The starting design was an antibody Fv that sat against a largely helical face of the bacterial phosphocarrier protein NPr. All structures and binding outcomes described here were computed, and none was measured.

Target: MTKCTLKIVNEKGLHARASAKLVEVVEAFDAQAEVAKDGMSASGDSIMGLLMLAASKGTFIDVETSGPDAEALAEALTALVADKFGEGA

Starting design: VH: EVKLVESGGGLVQPGGSLRLSCATSGFDFEYFYMAWVRQPPGKALEWLAFIRTTLRSYTTDYSASVKGRFTISRDNSQSILYLQMNTLRAEDSATYYCARVNAVYYPMDYWGQGTLVTVSA VL: QVLMTQTPLSLPVSLGDQASISCRSSQSIDVSNPFNSLEWYLQKPGQSPKLLIYKASNRFSGVPDRFSGSGSGTDFTLKISRVEAEDLGVYYCFQNIDGQGTFGGGTKLEIK

Predicted complex (target, then binder):
Amino acid sequence: MTKCTLKIVNEKGLHARASAKLVEVVEAFDAQAEVAKDGMSASGDSIMGLLMLAASKGTFIDVETSGPDAEALAEALTALVADKFGEGA
Amino acid sequence: EVKLVESGGGLVQPGGSLRLSCATSGFDFEYFYMAWVRQPPGKALEWLAFIRTTLRSYTTDYSASVKGRFTISRDNSQSILYLQMNTLRAEDSATYYCARVNAVYYPMDYWGQGTLVTVSA
Amino acid sequence: QVLMTQTPLSLPVSLGDQASISCRSSQSIDVSNPFNSLEWYLQKPGQSPKLLIYKASNRFSGVPDRFSGSGSGTDFTLKISRVEAEDLGVYYCFQNIDGQGTFGGGTKLEIK
């Protein structure tokens, strides 16, 4: 089980396209992710759940990964968020 | 914008040493793997080395062609990647590129402009 | 070490043609494994390489949809549906299994 806290740095935050990219990455690994913000949590494989967190630029999400690929998934999600979900902004 | 700039290339005699630098900006360097790739004039690209992040304890991989002679390293506080090249040979003459490696599926997604190394007696 | 064999070495085309570039690996590459790399790069004349395709078929951000990658096992293909002048240059496939990356020998896309 791996835990990390990620700062949202893209302009649109964890919106539909960013949430979809996050889910895609989670589903590629033999692992699970739980994403939490402000006392709410969502499975890393639920676009709708991630959207309901309302994580905007400058806010933080807490990510907990588990399973055989837990560390690799945590690292991939850290890079994805740090790369602004590939959105340039 | 993501930017990588190599420096430190030049002319060196066989058996000599050089240290290449790759200055980076526009991304949080500490969260990305980094790589060195070279290209001899008119030849194909050759991957040389790979260095991981703090989460992976900065583990490295090297191609057989440079293992034991070249050392990849990184300074996260300055956002600089290095390649220490020792025991240089004529066949090491090439343009040397640094590249950012994304931990999402590990592509070399952004590259520098390259720095030329010429090993000649 | 996994060897990557690209064909053809040179691919002369007219603008607007479809182009197809093949890359064959000396051992099977399971692209569904998130730790295995299979990528295509373009190096335009006088420029550094740029990522086009990762995981055999995923286009990198900003890459036009006329580029498509496909394949599995030992056989991988890059297709360009309608070649444009900015597509000219040398294409490289790349694999990484177990931290040991190798490029193919390159395919030069050039005007007839």

Binder residues are marked HC (heavy chain) or LC (light chain), and unmarked residues belong to NPr. Numbering is sequential along each chain and follows no antibody scheme.

HC Y33, T53, L55, R56 and A103 surrounded the target's E75. Further along that helix, HC Y31 touched T78, HC F32 covered A79 and A82, and HC V104 met A76 and L80. HC R100 formed a salt bridge with D83, which also lay near the like-charged HC D109. To one side, HC Y105 touched A28, while LC P34 and LC F35 gathered around F29.

Design 1 introduced HC Y105N in CDR-H3, where the tyrosine had rested against A28. The predicted effect on binding, judged against the starting design, was a reduction. The asparagine made no lasting contact, suggesting that it was too short and polar to replace the ring here.

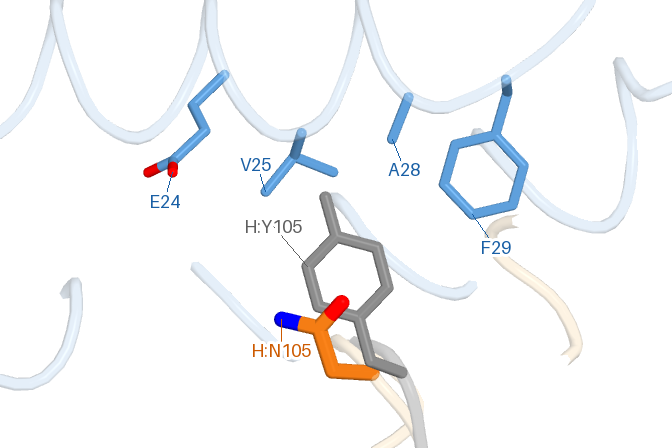
HC Y105N near E24, V25, A28 and F29, with the old side chain gray, the new one orange and target residues blue. Throughout, dashed lines are the polar contacts of just the one model drawn; the text goes by what most predictions agree on, which may be fewer bonds.

Design 2 combined HC Y33W and HC P107D. The CDR-H1 tyrosine had lain against E75 and hydrogen-bonded to it, while the CDR-H3 proline had no stable contact. Against NPr, this form was predicted to perform far better than the starting design, and it became the current lead. The tryptophan kept both interactions, and the aspartate stayed off the target. HC T53 gained packing and a backbone hydrogen bond with E75, HC L55 reached A74, and HC Y105 left A28. A closer fit around E75 may explain the gain, although neither mutation was tested alone.

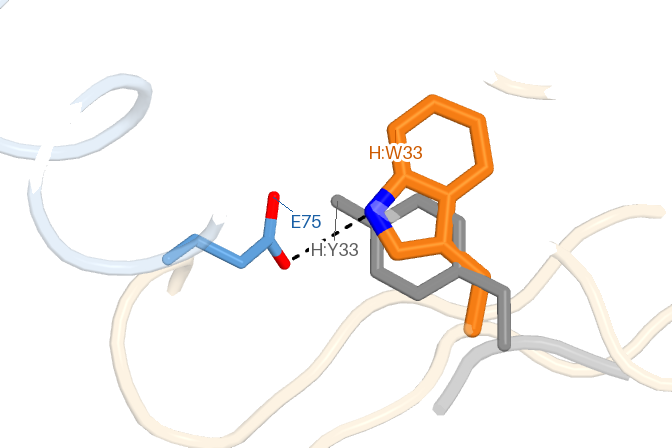
HC Y33W beside target E75.

Design 3 carried HC L55I, HC Y105N and LC V31L. The CDR-H2 leucine had contacted A74 and E75, the tyrosine now only grazed E24, and the CDR-L1 valine had no persistent contact. The mutations strengthened predicted binding, and all three entered the current lead. The isoleucine added E71 to its contacts, perhaps because its branching suited the helix, while neither other new residue engaged NPr. Their contributions were not separated, but HC Y105N plausibly cost less with the A28 contact already gone.

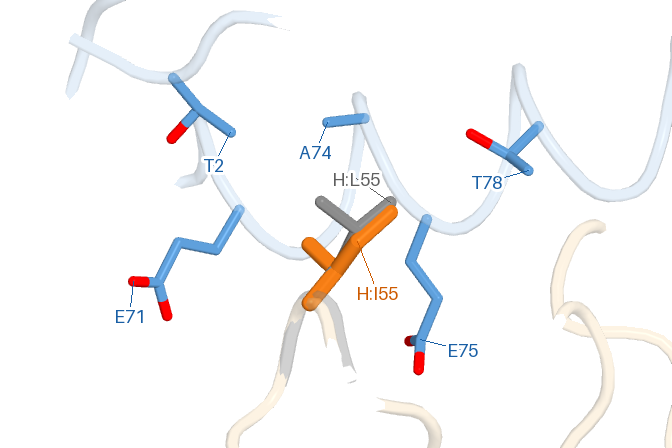
HC L55I with target T2, E71, A74, E75 and T78.

Design 4 made one change, HC Y31A, removing a CDR-H1 ring that had touched T78 and A82. The modelled outcome for binding was an improvement, and this design became the current lead. The alanine retained only T78. The ring was apparently dispensable, though the contacts did not explain why removing it helped.

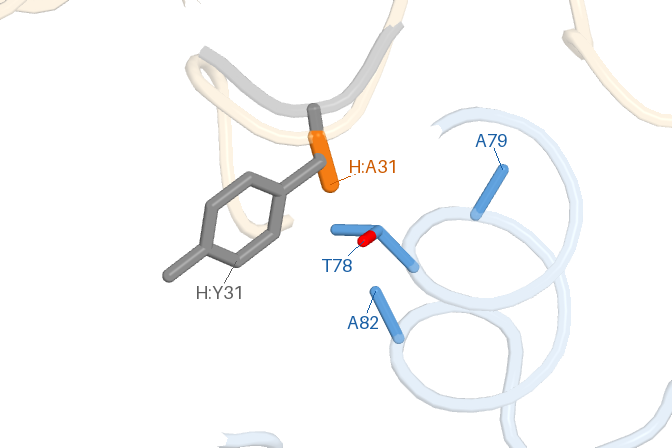
HC Y31A with target T78, A79 and A82.

Design 5 applied HC F32L to the neighbouring ring, which had covered A79 and A82. Judged against the current lead, the effect on computed binding was a reduction. The leucine only brushed A79. These small alanines probably offered a flat surface that a broad ring covered better than a branched side chain.

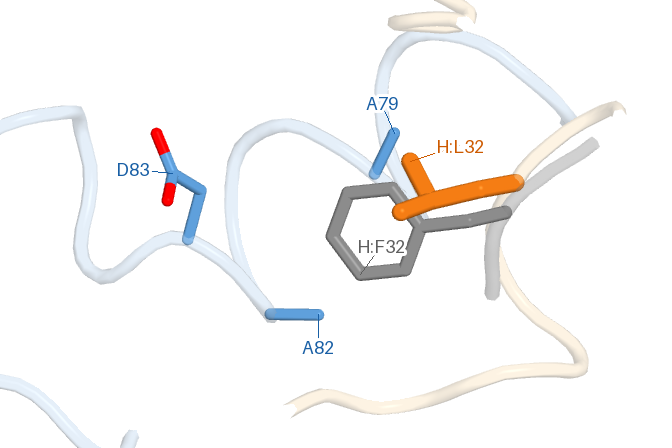
HC F32L with target A79, A82 and D83.

Design 6 introduced HC R52Y in CDR-H2, where the arginine had made marginal contact with E75. This form was predicted to perform far worse than the current lead. The tyrosine was equally peripheral, and HC R56 lost contact with A72. Such small shifts did not account for the drop, which may have reflected the loss of positive charge near E75.

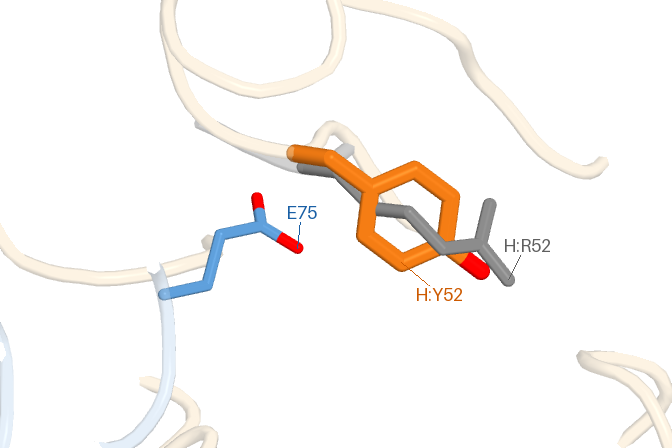
HC R52Y beside target E75.

Design 7 paired HC R100I with HC N102T in CDR-H3. The arginine had formed the salt bridge with D83, and the asparagine had skimmed A79 and D83. The pair greatly weakened predicted binding. The binder could not be placed reliably, so its new contacts were unknown. Removing the charge partner of D83 was a plausible cause, although the second mutation may have contributed.

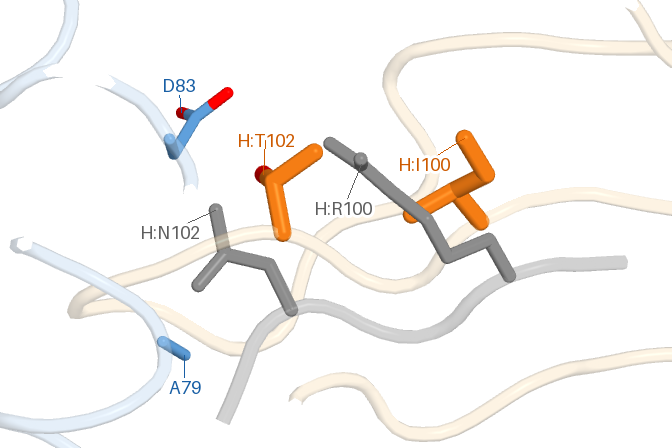
HC R100I and HC N102T with target A79 and D83.

Design 8 made the change HC R56K, replacing a CDR-H2 arginine that had lain along E71, A72 and E75 and formed a salt bridge with E75. The outcome for modelled binding was essentially no change, and the current lead was kept. The lysine still touched both glutamates but lost A72 and the bridge. A nearby positive charge may have been sufficient here.

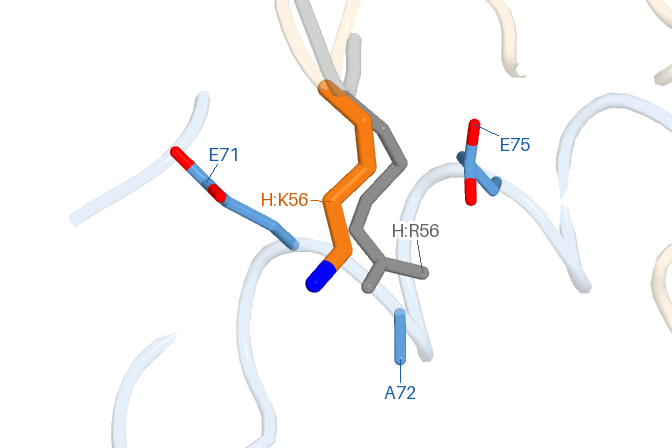
HC R56K with target E71, A72 and E75.

Design 9 combined HC D28V in CDR-H1 with HC A103Y in CDR-H3. The aspartate had grazed A82, and the alanine had sat against E75. The predicted effect on binding, relative to the current lead, was a large reduction. The valine met A82, while the tyrosine contacted A76, A79 and L80 and hydrogen-bonded to D83. Other contacts also formed, but HC R100 lost its salt bridge, HC F32 lost A82 and HC R56 lost A72. The bulky tyrosine may have displaced interactions worth more than those it added.

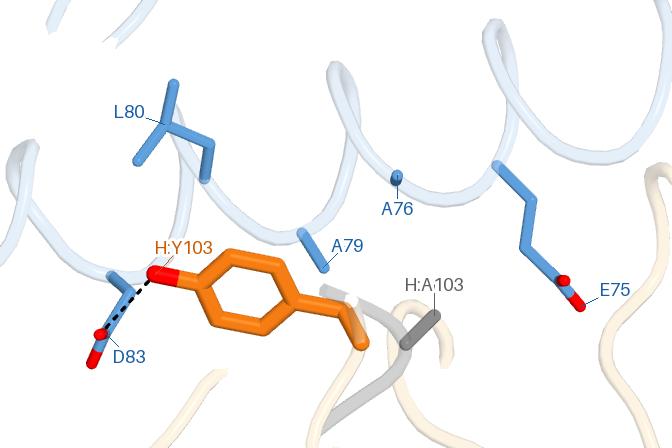
HC A103Y with target E75, A76, A79, L80 and D83.

Design 10 carried HC F32Y, HC R100Y and HC V104P. The phenylalanine had covered A79 and A82, the arginine had paired with D83, and the valine had met A76 and L80. Against NPr, this form performed far worse than the current lead in the predictions. No dependable binding geometry emerged. Disturbing nonpolar packing and a charge pair together was probably too much, but no single mutation could be blamed.

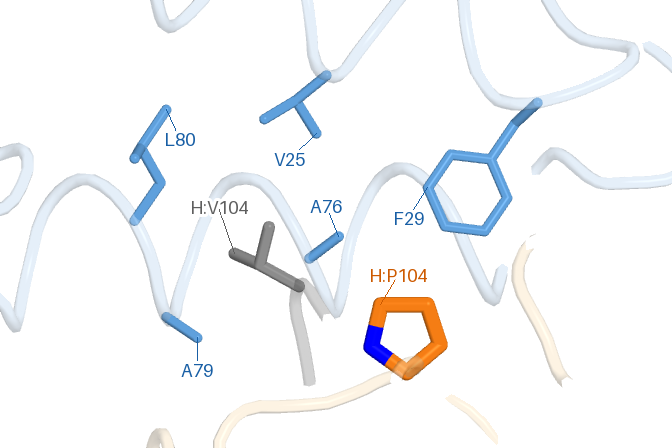
HC V104P, laid onto the earlier design's pose, with target V25, F29, A76, A79 and L80.

Design 11 joined HC R100A, at the partner of D83, with HC Y106K, whose tyrosine had lightly touched F29 and A72. The mutations weakened computed binding. Neither new residue held a target contact. HC A31 and HC F32 lost their packing, while HC I55 picked up T78 and HC V104 picked up A79. This rearrangement was consistent with the salt bridge helping to seat that end of the interface.

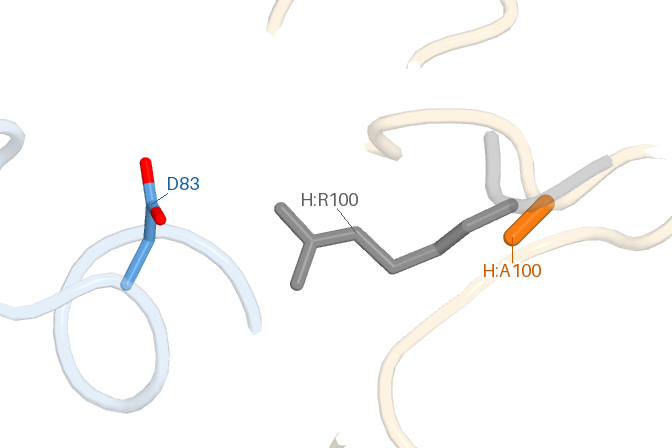
HC R100A beside target D83.

Design 12 made a single change, HC A103I, at the alanine adjoining E75. The predicted outcome for binding was a steep decline. The isoleucine touched E75, A76 and A79, but HC V104 lost A76 and HC R56 lost A72. As with tyrosine, a larger side chain here appeared to push other residues off the helix.

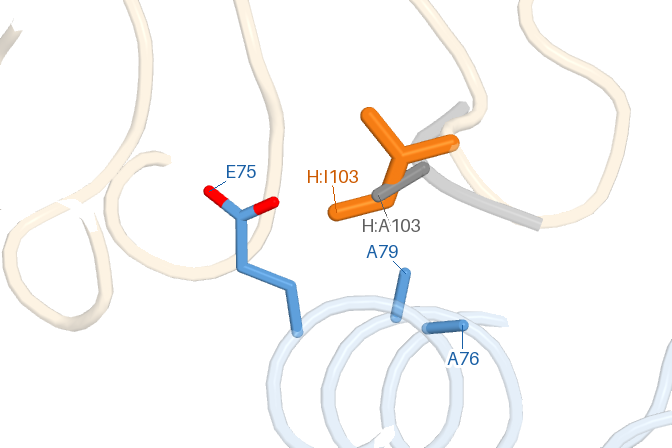
HC A103I with target E75, A76 and A79.

Design 13 introduced HC D28W, where the aspartate had only just reached A82. Judged against the current lead, the effect on modelled binding was neutral, and the mutation was not retained. The tryptophan lay against T78 and A82, suggesting that extra packing at this edge was tolerated but worth little.

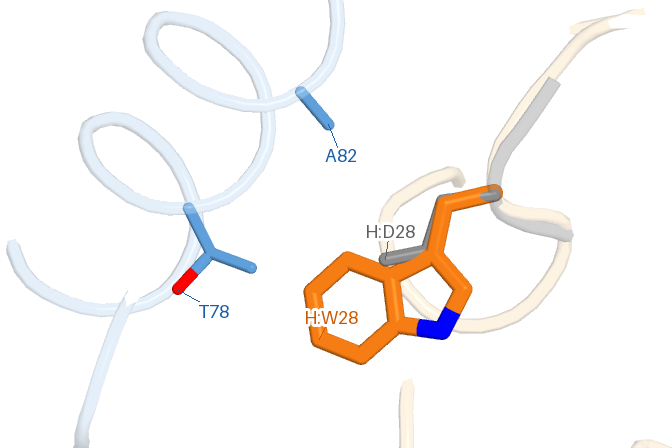
HC D28W with target T78 and A82.

Design 14 combined the reversion HC N105Y with LC L38F in CDR-L1 and LC D98N in CDR-L3. None of the replaced residues had consistently touched NPr. This form was predicted to perform on a par with the current lead, which was kept. The tyrosine hydrogen-bonded to K21, while both new LC residues stayed off the target. HC F32 also reached D83, and HC V104 reached V25. The new hydrogen bond may have done little more than replace bonds to water.

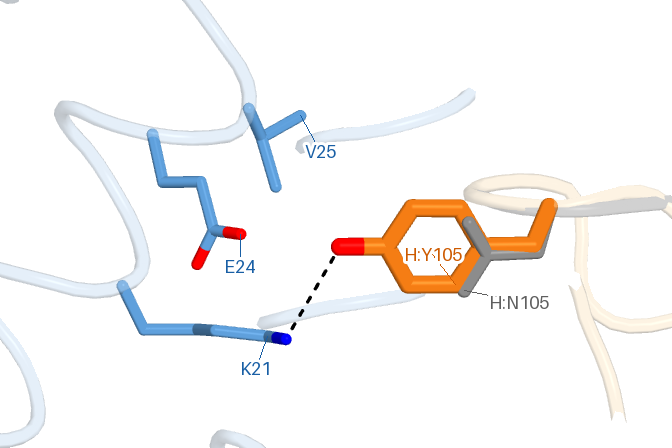
HC N105Y with target K21, E24 and V25.

Design 15 carried HC T53P, LC P34I and LC F35L. The CDR-H2 threonine had held E75 through side-chain and backbone hydrogen bonds. In CDR-L1, the proline had touched A28 and F29, and the phenylalanine F29, D69 and A72. The mutations sharply weakened predicted binding and left the binder's placement uncertain. Proline has neither a hydroxyl nor a backbone NH to offer E75, which offered one explanation, and disrupted LC packing offered another.

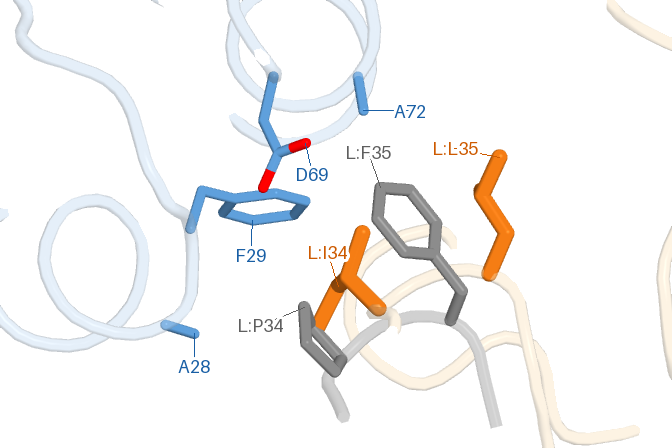
LC P34I and LC F35L with target A28, F29, D69 and A72.

Design 16 made two changes: HC F32I, at the ring over A79 and A82, and HC I55T, at the residue spanning E71, A74 and E75. The computed outcome for binding was a large decline. HC I32 scarcely reached A79, and HC T55 kept A74 and E75 but lost E71. Thinner packing at both ends of this helical stretch was the likely cause.

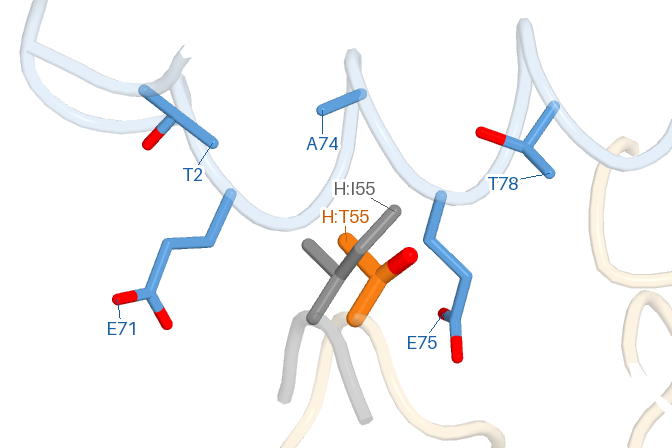
HC I55T with target T2, E71, A74, E75 and T78.

Design 4 was the best overall, with a confidently modelled interface and far better predicted binding than the start. It carried HC Y31A, Y33W, L55I, Y105N and P107D, together with LC V31L.

Final design: VH: EVKLVESGGGLVQPGGSLRLSCATSGFDFEAFWMAWVRQPPGKALEWLAFIRTTIRSYTTDYSASVKGRFTISRDNSQSILYLQMNTLRAEDSATYYCARVNAVNYDMDYWGQGTLVTVSA VL: QVLMTQTPLSLPVSLGDQASISCRSSQSIDLSNPFNSLEWYLQKPGQSPKLLIYKASNRFSGVPDRFSGSGSGTDFTLKISRVEAEDLGVYYCFQNIDGQGTFGGGTKLEIK

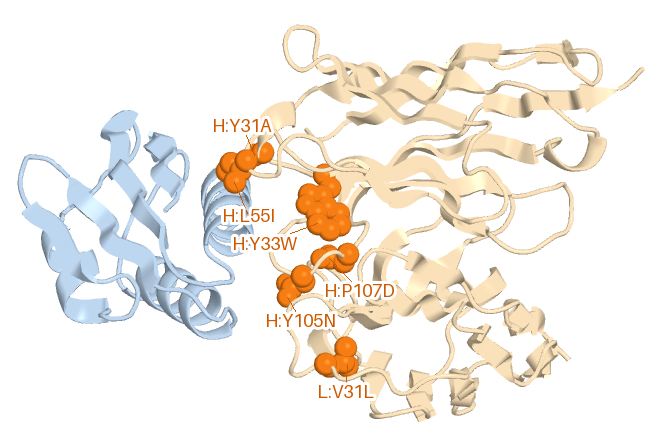
The final complex, with NPr pale blue, the binder pale orange and side chains that differ from the start as orange spheres.

Overall, the predictions favored a binder that followed the helix from E71 to D83, pairing with its acidic residues and covering its alanines. Around E75, they favored hydrogen bonding from HC W33 and HC T53, branched nonpolar packing from HC I55, arginine at HC 52, and arginine or lysine at HC 56. Further along, they favored phenylalanine at HC 32 over A79 and A82, HC R100 opposite D83, and small side chains at HC 31 and HC 103. HC V104, LC P34 and LC F35 supplied further nonpolar packing. Only HC positions 31, 32, 52, 56 and 103 among these were tested singly, so the other preferences were less certain.

The predictions disfavored bulk at HC 103, aliphatic replacements for HC F32, tyrosine at HC 52, and combinations that removed HC R100 or put proline at HC 53 or HC 104. Added contacts did not by themselves improve predicted binding: at the rim they brought little, and at the centre they could displace existing interactions.